# Minibinder substitutions at the surface of ribosomal protein uS11

The target is small ribosomal subunit protein uS11 from Bacteria candidate phyla.

Target sequence: MARTAKRTLASGTLFIQATYNNTMVTLADKEGNTVAWSSSGALGFSGAKKGTPFAAAKVGELLGEKAAMMGVKEVDVVIRGVGSGRESALRGFAGKGIEVTRIADDTPVPHNGPRPPKPRRI

Starting binder: GENALPAYIEFEGSDPKVHDALSELADEIDRPLTVEEMAAAITEALRRRGVDKQRFRIHYEADGETRVLDVVYRRQ

Here is the predicted structure of the unmutated complex.
């Protein structure tokens, strides 16, 4: 009898990071271990096209296909960034029949406060 | 033509630092990378985060064939 070591995952966490010029999608298990990853840059999109909804949808579709093949039934989604691809990546992923149980927006607040000047050295 | 290569990367292991490394890498990528450049970038990101050992597989298409670059990273 042969036992296959195929990776299976019943539920997980999907991280979507949509920045100005890239969309990254990470599938992790519930313990936070990375299982699969891709980005629009990794798919070969370049320049302004990396941040587009089309590129993001392709990333999401790819990860959704792999998640479905692993047996994933549901994910929690964590979205970061305000790039136009964040919704498209999620839709591409979910289009593979995987249930989205919740969505959290964890966009980091940019550091945008003024910095004090250095003291003068006289 | 149609030489765009879908690429996703599978990770094998249970090191939680890998996600942080990939998040940093995603912020750093500003141009298309070849498969070999991507492998080197992932390896460097893992090294900077103190990952000791990590296997990952880059799936890509070349000449109409699906190919896999299988990488075993070890901390030096």
């Amino acid at each position: 009898m042969a036992r296959t070591a195929k990776r299976t995952l019943a539920s997980g966490t999907l991280f979507i990071q949509a920045t100005y010029n890239n969309t990254m999608v990470t599938l992790a298990d519930k313990e936070g271990n990375t299982v699969a990853w891709s980005s629009s840059g990794a798919l070969g999109f370049s320049g302004a096209k990396k941040g587009t909804p089309f590129a993001a949808a392709k990333v999401g579709e790819l990860l959704g296909e792999k998640a479905a093949m692993m047996g994933v039934k549901e994910v929690d989604v964590v979205i970061r960034g305000v790039g136009s691809g964040r919704e498209s990546a999620l839709r591409g992923f979910a289009g593979k029949g995987i249930e989205v149980t919740r969505i959290a927006d964890d966009t980091p607040v940019p550091h945008n406060g003024p910095r004090p000047p250095k003291p003068r050295r006289i | 033509g149609e030489n765009a290569l879908p690429a996703y990367i599978e990770f094998e292991g249970s090191d939680p630092k890998v996600h942080d490394a990939l998040s940093e890498l995603a912020d750093e990528i500003d141009r298309p990378l070849t498969v070999e450049e991507m492998a080197a970038a992932i390896t460097e990101a893992l090294r900077r985060r103190g990952v000791d050992k990590q296997r990952f597989r880059i799936h890509y298409e070349a000449d109409g064939e699906t190919r896999v670059l299988d990488v075993v990273y070890r901390r030096q």

All structures and binding outcomes here come from evaluating computer-built complexes, and none is measured.

## The first strand and its surroundings

The first mutant is A7S/D15G. Binder A7, in the first strand, makes a backbone hydrogen bond to target S38, and loop residue D15 grazes target N33. The pair yields a binder predicted to be about equivalent to the parent, meaning the best design so far, and is not kept. Those contacts persist, while binder P6 gains packing on target A42 and binder S14 a hydrogen bond to the backbone of target T34. A backbone bond needs no particular side chain, which may explain why serine is tolerated.

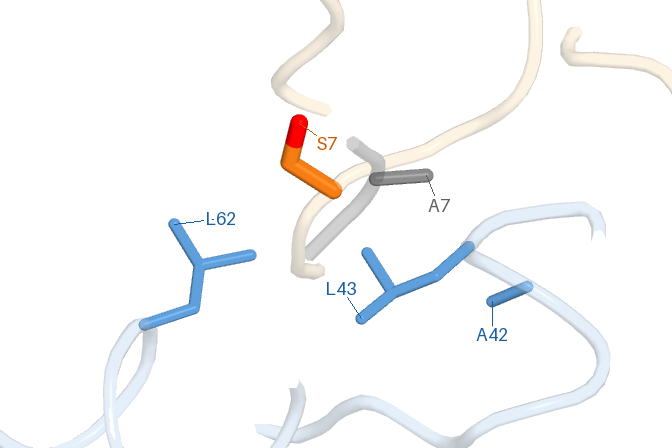
A7S near target A42, L43 and L62, with the old side chain gray, the new one orange and target residues blue. Only one of the repeated predictions is pictured each time, with dashes for its possible hydrogen bonds; the description keeps to bonds found in a majority of the models.

Y8W/F11Y alters two strand aromatics. Binder Y8 packs against and hydrogen-bonds to target K66, while F11 rests on target T34 and W37 and makes backbone bonds to target R7 and V35. The substitutions make the binder bind worse in the prediction. No reliable pose emerges, so contacts cannot explain the loss or assign it to either ring.

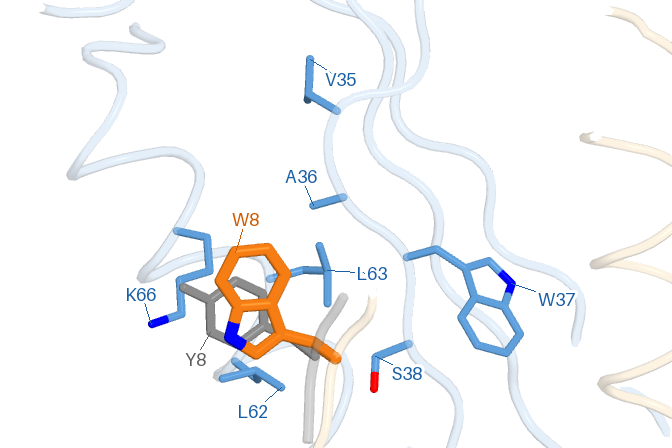
Y8W with target V35, A36, W37, S38, L62, L63 and K66.

Y8D/L22V/R31F replaces the tyrosine on target K66, a first-helix leucine on target W37, and a loop arginine with no stable partner. Against the parent, it likely loses on binding by a wide margin. Its placement on the target is uncertain. Shrinking two packing side chains may be responsible, but no substitution is isolated.

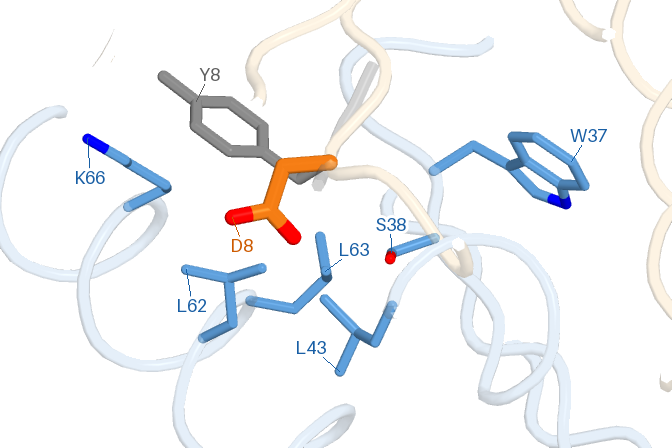
Y8D, laid onto the parent's pose, with target W37, S38, L43, L62, L63 and K66.

## The first helix and the strand beside it

V18L/A26I enlarges two helix residues, which lie against target T34 and M24 respectively. It is a predicted loss for binding. The model settles on no dependable arrangement, so crowding at either site is only a guess.

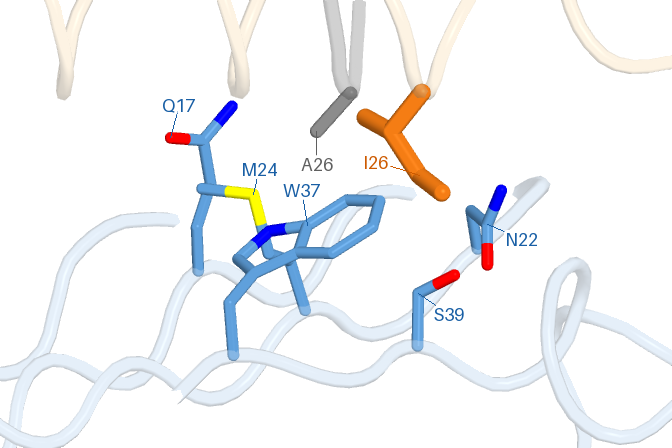
A26I with target Q17, N22, M24, W37 and S39.

S23A removes the hydroxyl from a helix serine that hydrogen-bonds to target Q17 and packs against target M24. With this substitution, affinity will probably stay put, and the starting design remains the parent. Alanine only brushes those residues, suggesting that the serine's bond adds little here, perhaps because water serves about as well.

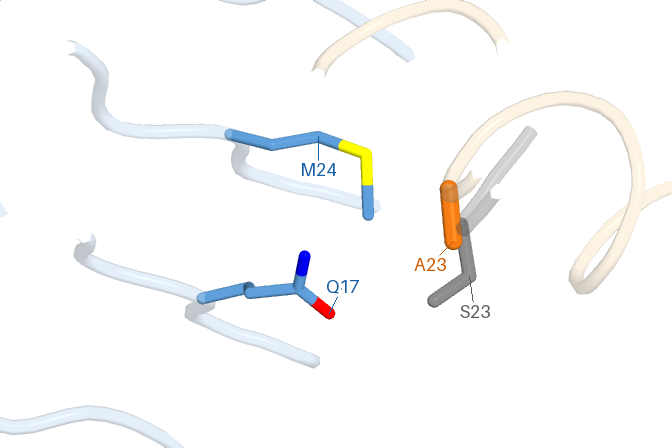
S23A with target Q17 and M24.

In A7L/I9V, the old alanine has its backbone bond to target S38, and the old isoleucine both pairs with the backbone of target W37 and packs against it. Binding rises sharply, per the model, and this mutant becomes the parent. Binder L7 keeps the bond and now reaches target L62, while V9 retains the isoleucine's contacts. Binder F11 no longer packs against target W37. Burying leucine against leucine is a plausible source of the gain, as is an easier fit for valine beside the tryptophan, but their shares cannot be separated.

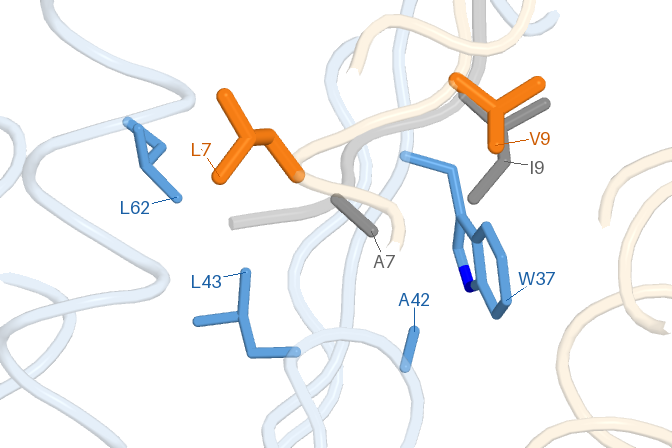
A7L and I9V with target W37, A42, L43 and L62.

P6Q/H19Y replaces a strand proline that skims target A42 and L43 and a helix histidine that sits on target F15 and T26. It yields a binder computed to be about level with the parent and is set aside. Binder Q6 stays peripheral, while Y19 adds packing on target M24 and R80 and hydrogen bonds to target Q17 and R80. Elsewhere, binder L7 gains target A42, binder S14 engages target T34, and binder E10 loses its packing on target K66. A richer set of contacts does not guarantee a better prediction.

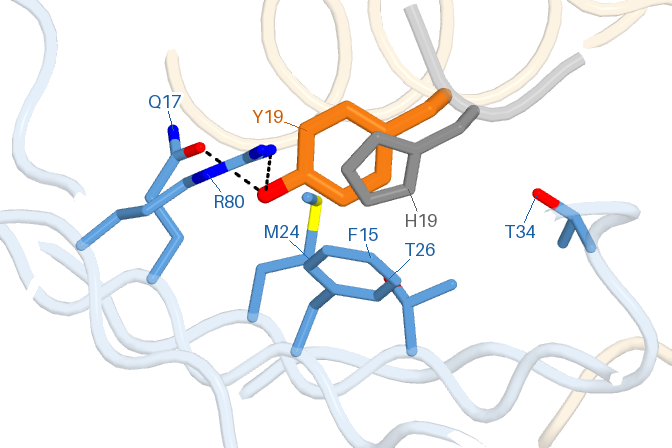
H19Y with target F15, Q17, M24, T26, T34 and R80.

V9L changes only the valine that pairs with and leans on target W37. It makes the binder bind far worse in the model, although leucine keeps the same contacts. Those contacts therefore leave the result unexplained. One inference is that the position suits β-branched residues such as valine and the original isoleucine, which favor strand geometry more than leucine does.

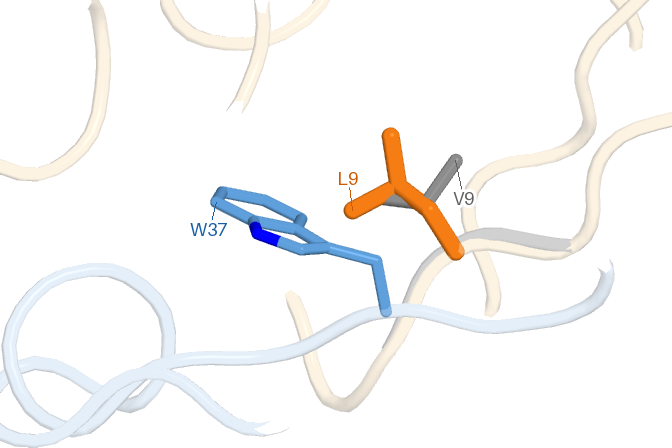
V9L with target W37.

D27T replaces a helix aspartate in marginal contact with target Q17. Against the parent, it likely loses heavily on binding. Threonine is just as marginal, but other contacts shift. Binder S23 lets go of target Q17 and M24, and binder I29 leaves target G41, while binder P6, D30 and P32 pick up target A42, K50 and S46 respectively. Threonine is a poor helix former and may alter how this helix and the following loop are seated.

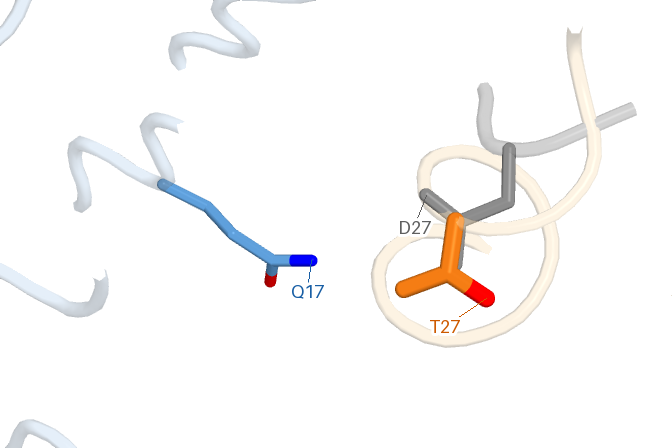
D27T with target Q17.

## Around the loop joining strand and helix

G13N adds a side chain to a loop glycine that just reaches target N33. It is a loss for predicted binding and is not kept. Binder N13 finds no lasting partner, although neighboring S14 gains packing and a hydrogen bond with target T34. The contacts offer no clear cause.

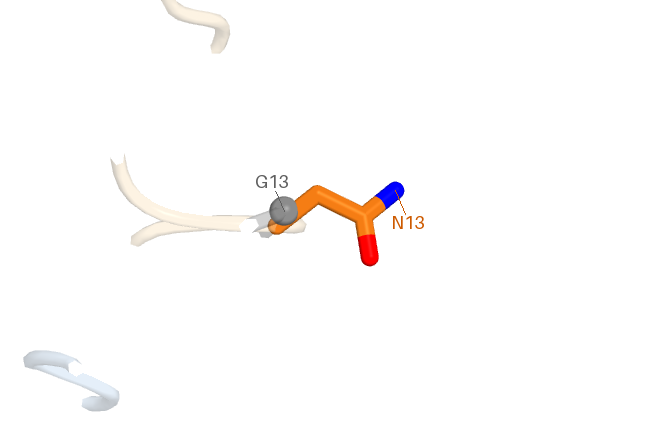
G13N, with no target residue near enough to draw.

P6I/P16Q/H19Y changes the proline at the edge of target A42 and L43, a loop proline without steady contact, and the histidine on target F15 and T26. With these substitutions, affinity will probably increase, and the mutant becomes the parent. Binder I6 remains peripheral and Q16 grazes target E31 and N33. Binder Y19 covers target F15, M24 and T26 and hydrogen-bonds to target Q17 and R80. A ring tipped with a hydroxyl suits this mixed patch, but H19Y only tied when paired with P6Q, so the gain belongs to the combination.

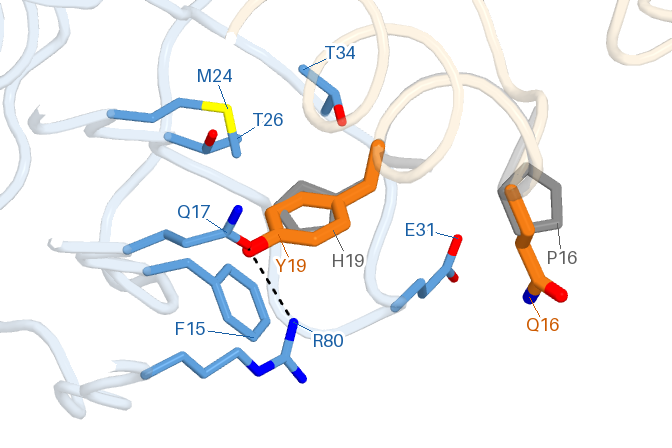
H19Y and P16Q with target F15, Q17, M24, T26, E31, T34 and R80.

S14G removes a loop side chain that lightly touches target N33 in this parent. Binding holds steady, per the model, and serine stays. The glycine backbone hydrogen-bonds to target T34, including its backbone, while binder V18 loses its packing there. These changes may roughly cancel.

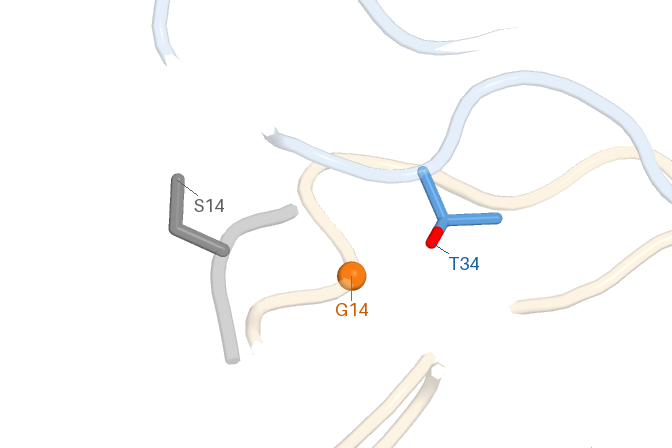
S14G with target T34, the parent laid onto the mutant's pose.

## The strand, helices and flanking loops

E10M/L25R replaces a strand glutamate that packs against and forms a salt bridge with target K66, and a helix leucine at the fringe of target W37. It yields a much looser binder in the prediction. Binder M10 lies against target V35, A36 and K66 without the salt bridge, and R25 has no stable partner. Binder L5, I6 and Y8 gain packing on target L43, A42 and L63 respectively, but Y19 loses its bond to target Q17 and binder S23 its packing on target M24. Either the missing charge pair or a helix disturbed by arginine could account for the loss.

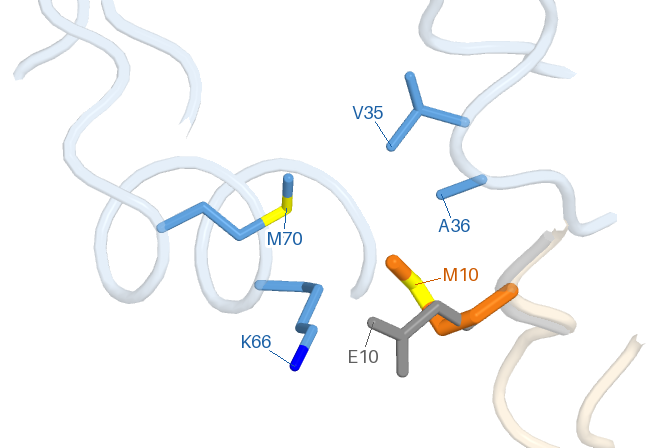
E10M with target V35, A36, K66 and M70.

I42R changes a second-helix isoleucine that makes no consistent target contact. It makes the binder bind far worse, as modelled, and no trustworthy pose results. The isoleucine may support the binder's own core, where a charge would be costly.

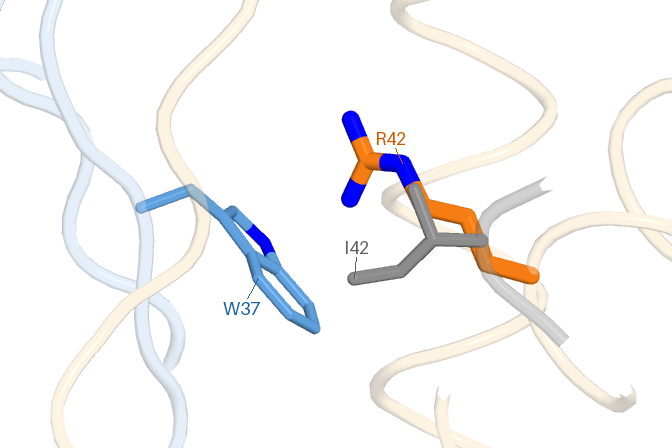
I42R with target W37.

G13N returns on the parent carrying P6I/P16Q/H19Y, where the glycine has no steady target contact. Against this parent, it likely wins on binding and is carried forward. The asparagine has no steady contact either, so the interface does not explain the reversal. Its effect may depend on loop shape, which nearby P16Q could have changed.

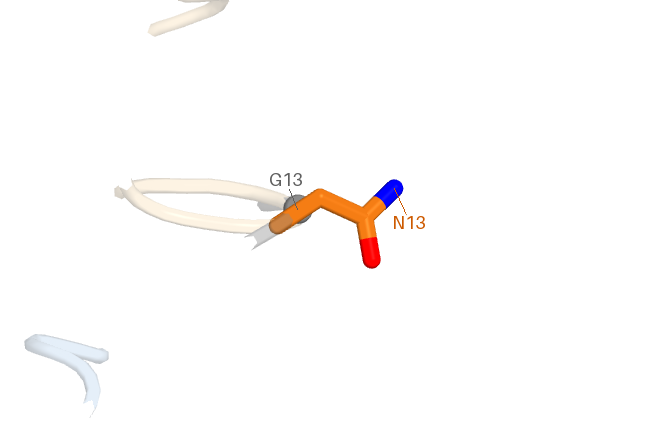
G13N, with no target residue within drawing distance.

Y19M/P32H replaces the tyrosine that packs against target F15, M24, T26 and R80 and bonds to target Q17 and R80, along with a loop proline resting on target G44. It is a large predicted loss for binding, and the parent stands. Binder M19 retains only target F15, binder H32 scarcely meets target G44, and binder E10 loses a salt bridge to target R7. Losing the ring and hydroxyl is a plausible cause, though P32H may contribute.

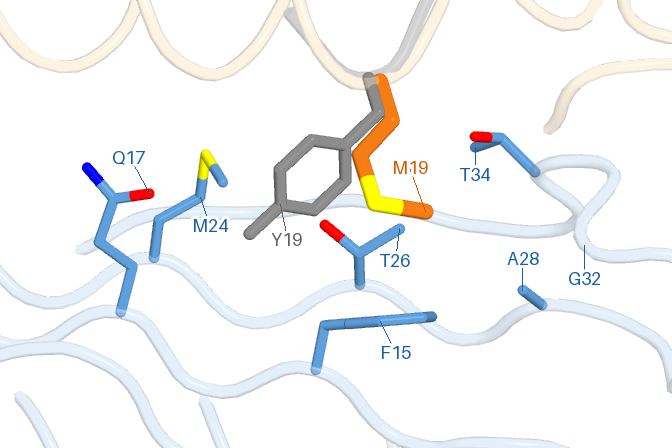
Y19M with target F15, Q17, M24, T26, A28, G32 and T34.

## The whole interface

The best design carries P6I/A7L/I9V/G13N/P16Q/H19Y. It is predicted to bind far better than the start, with a confidently modelled interface.

Final binder: GENALILYVEFENSDQKVYDALSELADEIDRPLTVEEMAAAITEALRRRGVDKQRFRIHYEADGETRVLDVVYRRQ

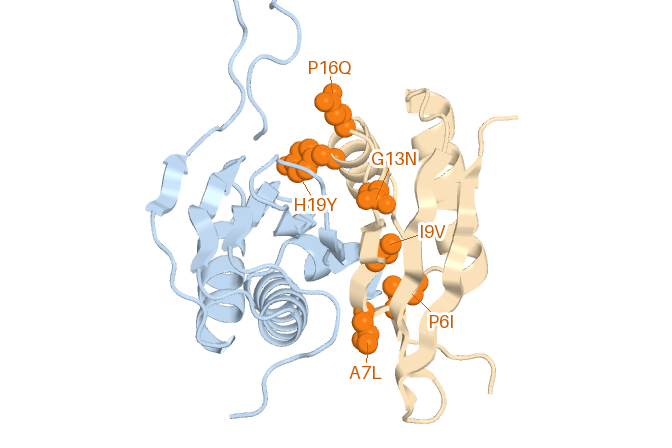
The final complex, with the target pale blue, the binder pale orange and side chains that differ from the start as orange spheres.

The predictions favor a binder strand whose backbone bonds to target S38, W37 and V35 through positions 7, 9 and 11. Its preferred side chains are leucine at 7 against target L62, together with a small β-branched valine at 9 against target W37. The best design also retains binder Y8 on target K66, an acidic E10 between target R7 and K66, and an aromatic F11 on target T34.

On the first helix, the favored combination has tyrosine at 19 across the mixed patch of target F15, Q17, M24, T26 and R80, leucine at 22 on target W37, and small residues at 23 and 26 beside target M24. In the preceding loop, asparagine at 13 helps only in the design that already has P6I/P16Q/H19Y.

The predictions argue most directly against leucine at binder position 9, threonine at 27 and arginine at 42, even though the last two positions have little or no target contact. With less certainty about the individual causes, they also disfavor combinations that replace binder Y8, enlarge V18 and A26, remove the charge at 10 while adding one at 25, or give up Y19 and P32.